Researcher: A tyrosine stands out on one strand of our target site, in the lipoyl-binding domain of glycine cleavage system H protein from Bradyrhizobium diazoefficiens.

The target sequence is VATVGITDYAQSQLGDVVFIELPKLGRALKKAEAAAVVESVKAASDVYAPVTGEVLETNDALAAEPALVNSDAQGKAWFFKIK

The starting minibinder, 79 residues long, is SPSEAERERRLREGRRLAREIGEDILEALREKGANGPVNRQVIEEDPDLPEAIRLIIEIDENGELTYRASLVPNAAANQ

Structure prediction before any mutation:
Amino acid sequence: VATVGITDYAQSQLGDVVFIELPKLGRALKKAEAAAVVESVKAASDVYAPVTGEVLETNDALAAEPALVNSDAQGKAWFFKIK
Amino acid sequence: SPSEAERERRLREGRRLAREIGEDILEALREKGANGPVNRQVIEEDPDLPEAIRLIIEIDENGELTYRASLVPNAAANQ
Repeated sequence: VATVGITDYAQSQLGDVVFIELPKLGRALKKAEAAAVVESVKAASDVYAPVTGEVLETNDALAAEPALVNSDAQGKAWFFKIK
Repeated sequence: SPSEAERERRLREGRRLAREIGEDILEALREKGANGPVNRQVIEEDPDLPEAIRLIIEIDENGELTYRASLVPNAAANQ
């Protein structure tokens, strides 16, 4: 199982995050397929699937509060889990 | 027991995996004609072991790939 997110450096480059689109539970993803989107006041960036697999979990708290990416990107602001 | 050689093997395999993931993502970006967005990802494997492998994969605006791996405490191990 792999937990996917973005780095603290990435959130600092994006700026204030205002919207996050997460993949649906159970979605089949191919490796390197765009799985999630992070939109900041300055830019949007794709988050890619690291492996071919199925989405097992998504972080609902993150979707409800996108600013978690800016405060705790590599901790509480994980995006999704894939197997 | 966990030997230093075993930990080094895990890290070497992690770096290889991070490179492979990064190269696949870079190829996908080039197929889309995308050179704009900065892609910097953290991927943590979540094994049953007390330590997980954290992969950091970065592709900058010039398409340069960097990658690294580290061992981190597994959050599921009751910190």

Modeller: That is target Tyr48. Every structure and outcome here is computed, with no binder made or assayed.

Researcher: What does Gln41Asp do, in the binder's first strand?

Modeller: Predicted binding is greatly reduced. Gln41 rests against target Val47 and Tyr48 and hydrogen-bonds to the Tyr48 backbone. Aspartate is shorter and cannot donate a side-chain hydrogen bond, which may be why this variant has no reliable placement.

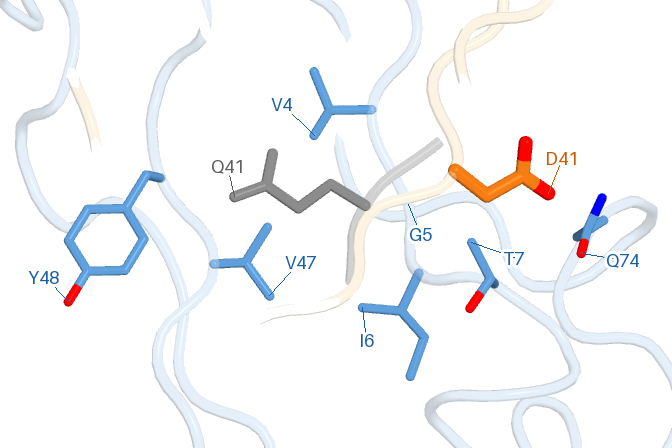
Gln41Asp overlaid on the earlier pose near target Val47 and Tyr48, with the old side chain gray, the new orange and target residues blue. These views use one predicted model apiece and draw its polar contacts as dashes; the discussion ignores those that don't recur across predictions.

Researcher: And Val42Phe, Ile43Asn and Glu45Met, along that strand?

Modeller: They come out far behind in the prediction, with no dependable pose. Val42 pairs with the backbone of target Gly5, and Ile43 contacts target Pro50, while Glu45 is peripheral. Added bulk or polarity could spoil that fit.

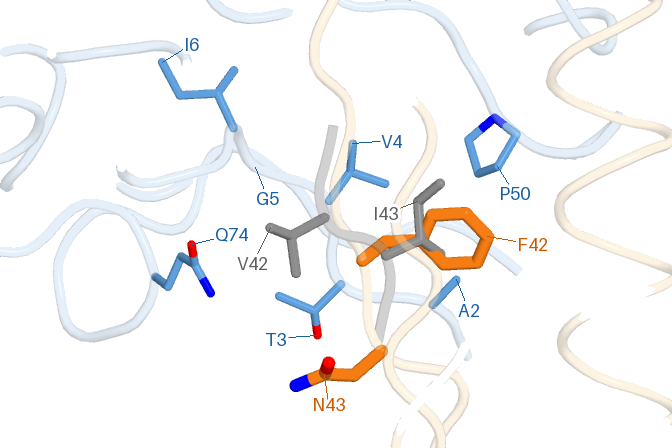
Val42Phe and Ile43Asn overlaid on the earlier pose, near target Gly5 and Pro50.

Researcher: What about Ile21Trp in the helix, with Val42Met and Glu45Trp?

Modeller: Predicted binding is sharply reduced. The tryptophans reach target Ala49 and Ala2, but Met42 lacks valine's contacts with target Ile6 and Thr7, and binder Lys32 loses its salt bridge. The new contacts apparently cannot compensate.

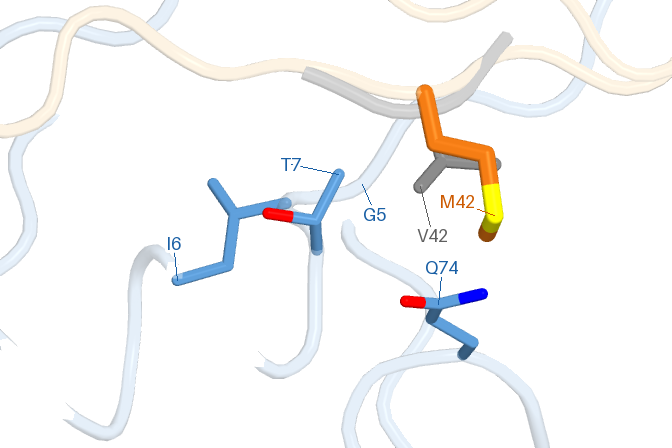
Val42Met beside target Gly5, Ile6, Thr7 and Gln74.

Researcher: Ile21Thr, Ile43Met and Glu44Ile?

Modeller: That variant comes out behind in the prediction. The binder shifts, and position 43 replaces 44 in pairing with target Thr3. Thr21 gains a hydrogen bond to target Pro50, but Leu29 leaves target Tyr48 and Arg40 leaves target Thr7.

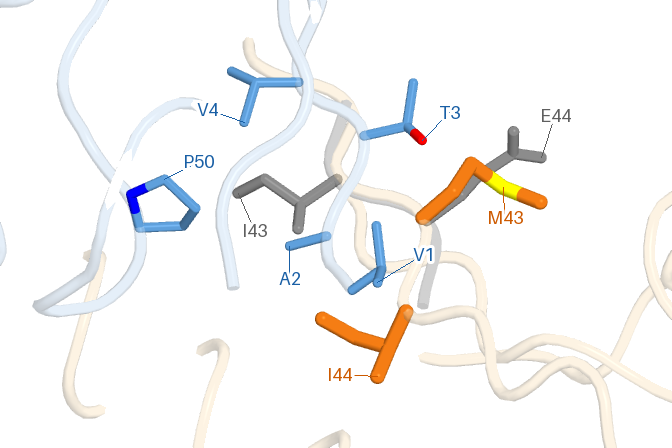
Ile43Met and Glu44Ile near target Ala2 and Thr3.

Researcher: How do Gly36Ala, Arg40Glu and Ile43Glu fare?

Modeller: Far behind in the prediction, with the placement uncertain. Gly36 has no regular partner, Arg40 lies against target Thr7, Tyr9 and Ala10, and Ile43 meets target Pro50. A charge beside that nonpolar proline may be costly, though no mutation is isolated.

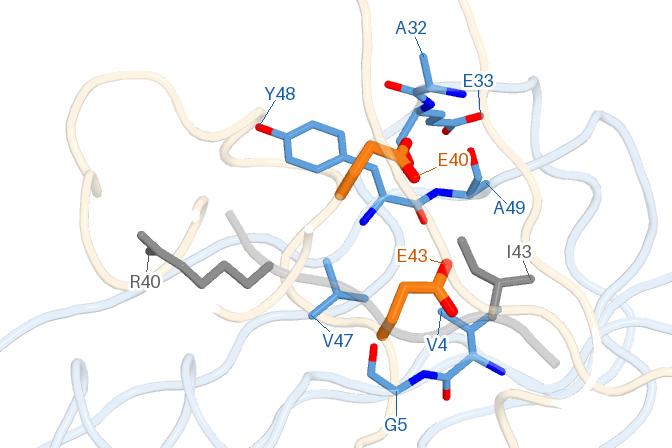
Arg40Glu and Ile43Glu overlaid on the earlier pose, near target Val47 and Tyr48.

Researcher: Lys32Ala, Gln41Asp and Asn78Ser?

Modeller: Predicted binding is greatly reduced, and no convincing pose emerges. Alanine cannot keep Lys32's salt bridge to target Asp46, and Asn78 has no lasting contact, but Gln41Asp alone already causes a comparable drop.

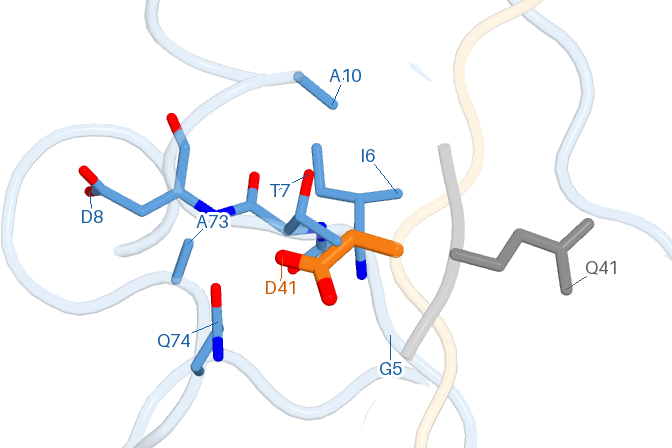
Gln41Asp overlaid on the earlier pose, near target Thr7 and Gln74.

Researcher: What of Leu29Ile, Val42Asn and Ile43Leu?

Modeller: They fall far behind in the prediction, without a trustworthy pose. Two mutations are conservative, so I suspect the polar asparagine, which replaces a valine nestled against target Ile6, Thr7 and Gln74.

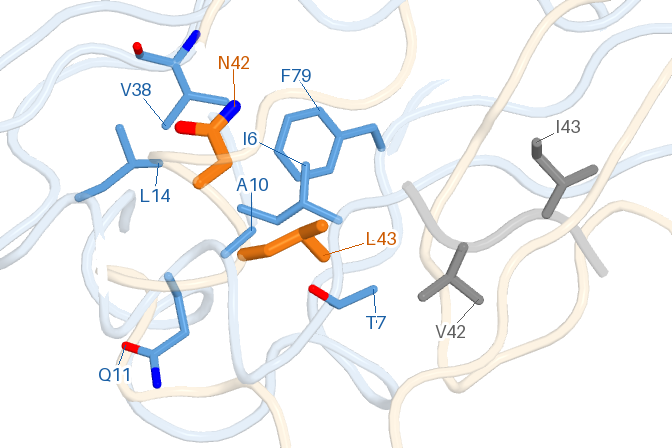
Val42Asn and Ile43Leu overlaid on the earlier pose, near target Ile6 and Thr7.

Researcher: And Lys32Phe alone, in the helix?

Modeller: Predicted binding is essentially unchanged. The salt bridge to target Asp46 and hydrogen bond to target Tyr48 disappear, and phenylalanine finds no stable contact. Those polar links seem dispensable, perhaps because water competes for them.

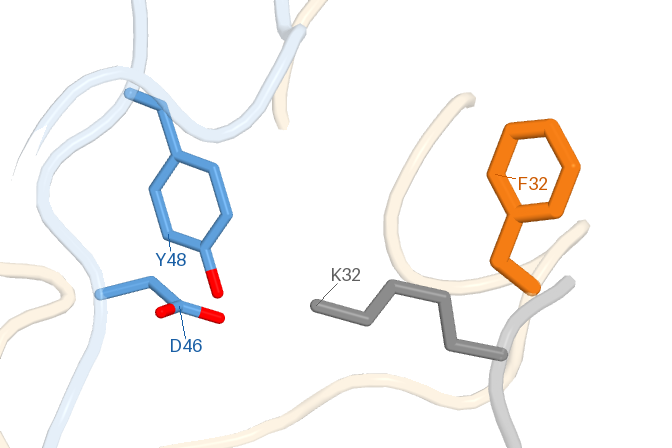
Lys32Phe with target Asp46 and Tyr48.

Researcher: Leu29Tyr, Lys32Met and Pro37Thr?

Modeller: They come out about level in the prediction. Tyr29 only grazes target Tyr48 and Met32 disengages, but loop residue 37 trades target Ser45 for Tyr48, possibly offsetting the losses.

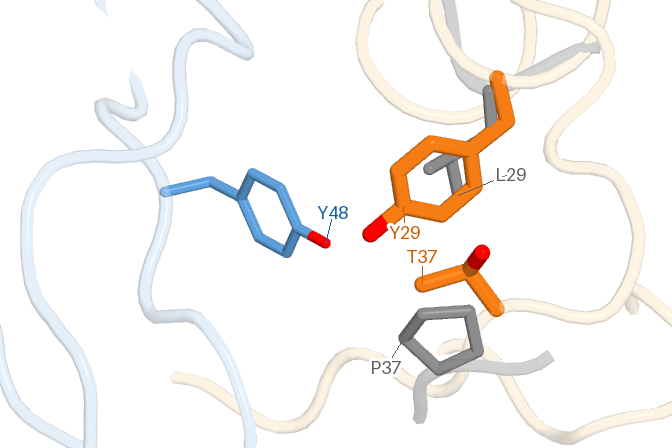
Pro37Thr and Leu29Tyr around target Tyr48, with the old binder overlaid on the new pose.

Researcher: What happens with Asn39Met, Gln41Phe and Glu44Pro?

Modeller: Predicted binding is reduced. Met39 and Phe41 find nonpolar contacts, but backbone bonds to target Val1, Thr3, Gly5 and Thr7 are lost. Proline lacks an amide hydrogen and may disrupt the strand pairing.

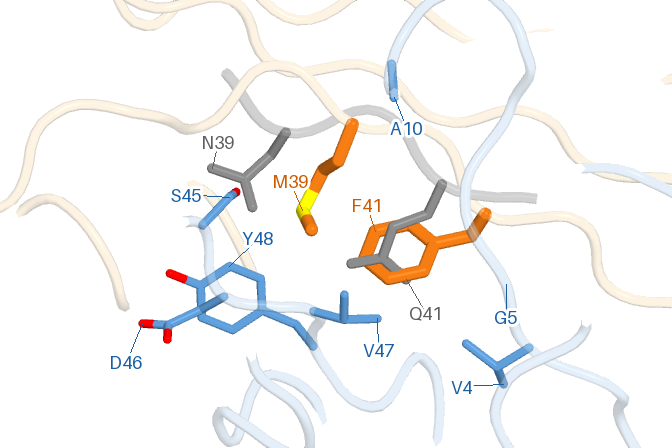
Gln41Phe and Asn39Met near target Val4, Val47 and Tyr48.

Researcher: Gln41Leu by itself?

Modeller: Predicted binding stays roughly unchanged. The binder shifts, so Leu41 pairs with target Gly5 and touches target Gln74, while Arg40 moves from target Thr7 to Val47. The strand appears to have an alternative alignment.

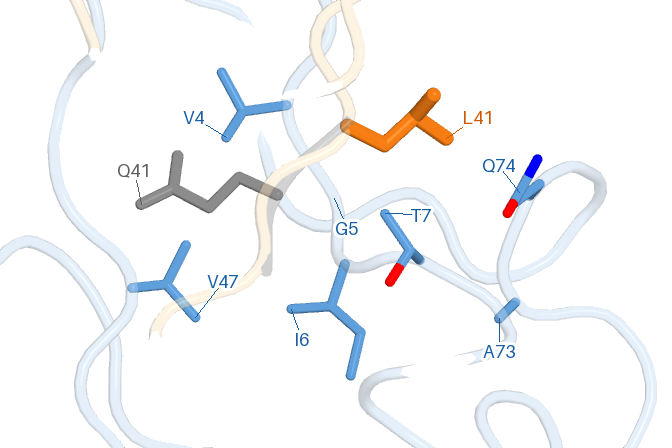
Gln41Leu near target Gly5, Val47 and Gln74.

Researcher: And Arg54Thr, in the second strand?

Modeller: It comes out behind in the prediction. Arg54 merely brushes target Gln74, and threonine makes no persistent contact. The effect may be indirect, since the binder moves and Arg40 loses its backbone bond to target Thr7.

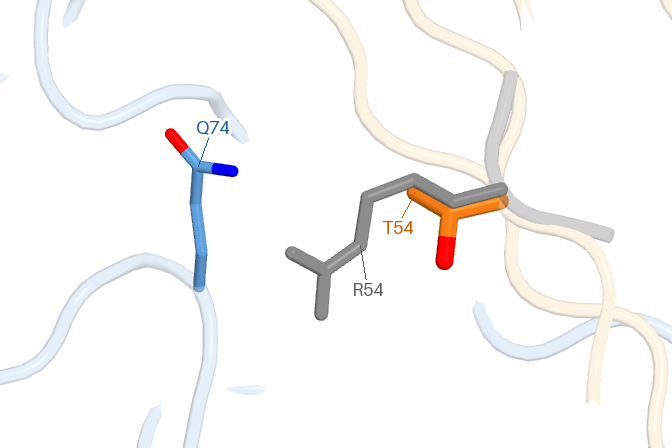
Arg54Thr with target Gln74.

Researcher: Ala34Val, in the loop after the helix?

Modeller: Predicted binding is improved, and this becomes the working design. Neither residue consistently touches the target, and Gln41 loses its packing against target Tyr48, so the contacts do not explain the gain.

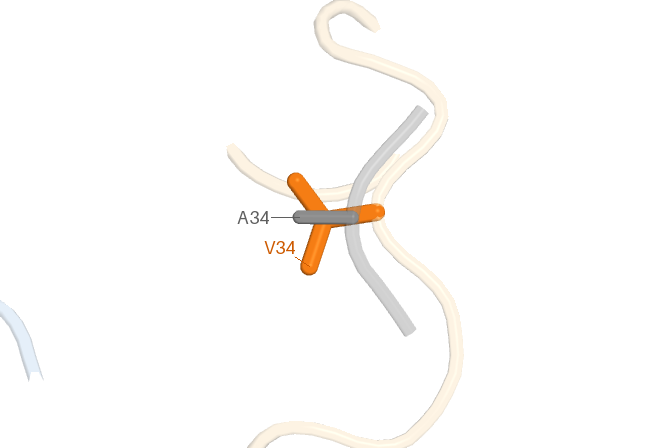
Ala34Val, with no target residue close enough to show.

Researcher: What does Gln41Asp do on this background?

Modeller: Predicted binding is greatly reduced. Asp41 gives up target Tyr48 and pairs with target Gly5 as the binder shifts. Arg40 moves from target Thr7 to Val47. Leucine tolerates a similar shift, so the shift alone is an unlikely explanation.

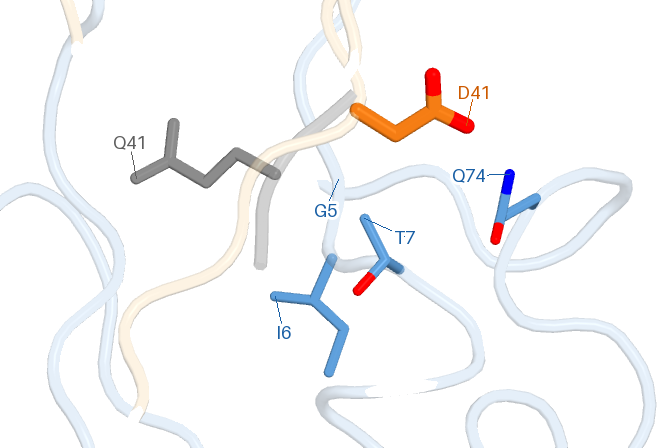
Gln41Asp near target Gly5 and Gln74, with the old binder overlaid on the new pose.

Researcher: Val34Ala, Arg40Ile and Gln41Pro?

Modeller: That variant lands far behind in the prediction. Ile40 reaches target Tyr48, but the earlier backbone bonds to target Thr7 and Gly5 vanish. Proline plausibly breaks the pairing, and giving up Val34 may add to the cost.

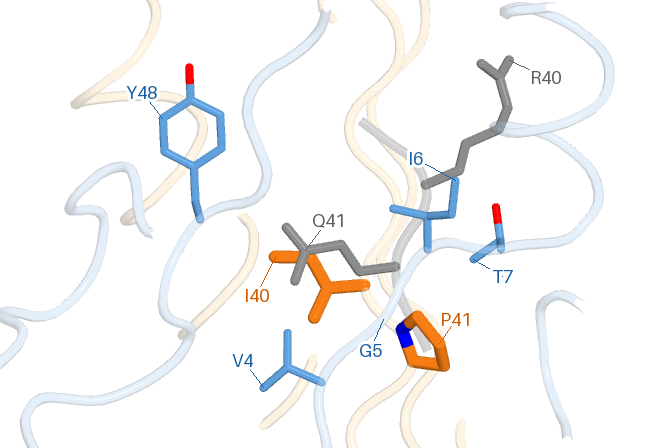
Arg40Ile and Gln41Pro near target Gly5, Thr7 and Tyr48, with the old binder overlaid on the new pose.

Researcher: Pro2Leu, Arg40Glu and Gln41Asp?

Modeller: They come out ahead in the prediction and join Val34 in the working design. The strand slides by one residue, pairing Asn39 with target Thr7 and Asp41 with target Gly5. Asp41 also hydrogen-bonds to target Gln74. Glu40 inherits Gln41's former role, lying against target Val47 and Tyr48 and bonding to the Tyr48 backbone.

Since Gln41Asp alone falls far behind, its companions matter. Glu40 is the likelier helper because Leu2 stays off the interface, but no variant separates them.

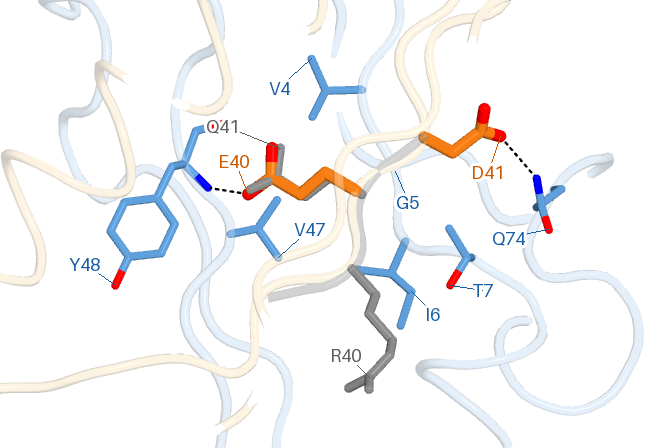
Arg40Glu and Gln41Asp among target Gly5, Val47, Tyr48 and Gln74.

Researcher: How about Thr66Arg, in the third strand?

Modeller: Predicted binding is about unchanged. Neither side chain engages the target, and the mutation is not kept.

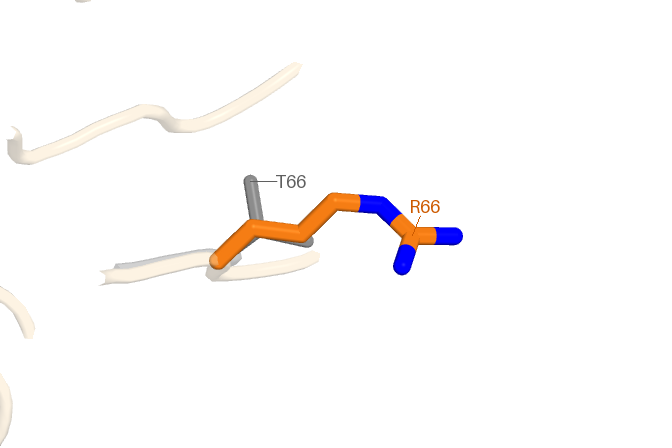
Thr66Arg, with no target residue close enough to show.

Researcher: Asn39His, Asp41Leu and Glu61Ala?

Modeller: Predicted binding is reduced. His39 preserves asparagine's contacts, and position 61 has no regular partner. Leu41 gains packing against target Ile6, but the hydrogen bonds from Asp41 and Arg54 to target Gln74 go, as does Ile56's contact with target Thr7. Those losses may explain the drop.

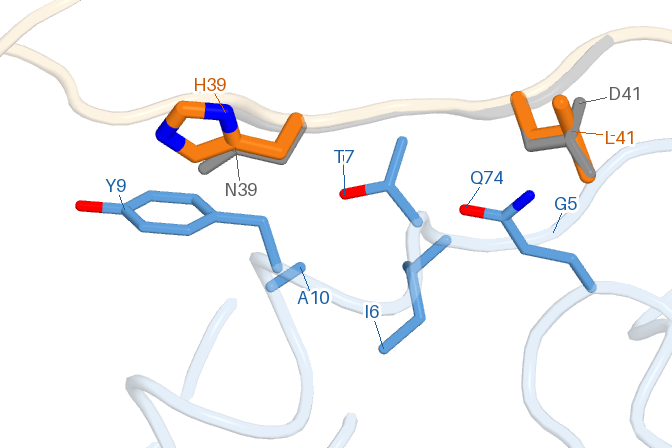
Asp41Leu and Asn39His near target Ile6, Thr7, Tyr9 and Gln74.

Researcher: And Glu31Ala, in the helix?

Modeller: It is roughly level in the prediction. Position 31 makes no sustained target contact either way, and the working design keeps glutamate.

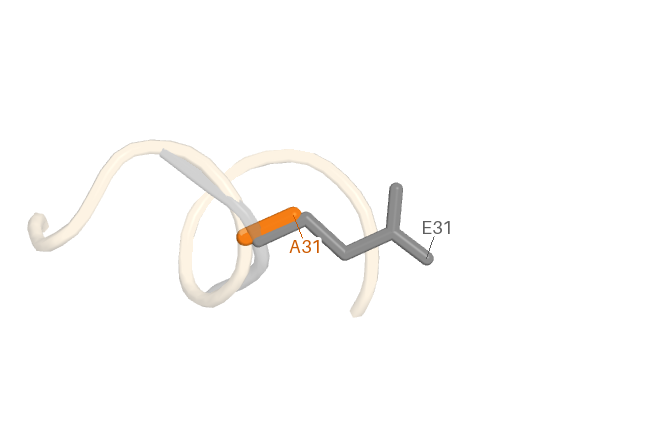
Glu31Ala, with no target residue close enough to show.

Researcher: Which design is best overall?

Modeller: The one carrying Pro2Leu, Ala34Val, Arg40Glu and Gln41Asp. It comes out far ahead of the start in the prediction, with a confidently modelled interface.

Its sequence is SLSEAERERRLREGRRLAREIGEDILEALREKGVNGPVNEDVIEEDPDLPEAIRLIIEIDENGELTYRASLVPNAAANQ

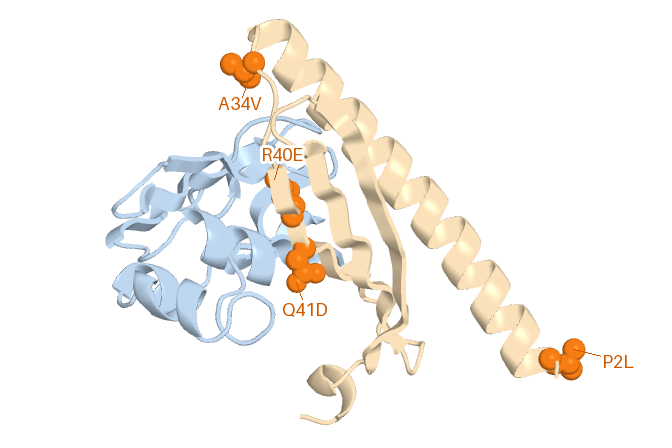
The whole final complex, with the target pale blue, the binder pale orange and side chains that differ from the start as orange spheres.

Researcher: What does this target want from a binder?

Modeller: The predictions favor a strand whose backbone pairs with target Thr7, Gly5, Thr3 and Val1, here through binder Asn39, Asp41, Ile43 and Glu45. They favor Glu40 and Asp41 together, the longer side chain reaching the backbone of target Tyr48 and the shorter sitting at target Gln74, supported by binder Arg54.

Nonpolar side chains complete the modelled interface: binder Ile25, Leu29 and Val38 surround target Tyr48, while binder Ile21 and Val42 cover target Pro50. Binder Asp24 forms a salt bridge with target Lys31, and binder Lys32 with target Asp46, though the latter appears dispensable in the starting design.

The predictions disfavor trimming Arg54 to threonine, and variants with proline in the pairing strand or with bulky or polar replacements for Val42, although those come only alongside other mutations. They also disfavor Asp41 while Arg40 remains, so neighboring strand positions are best judged together.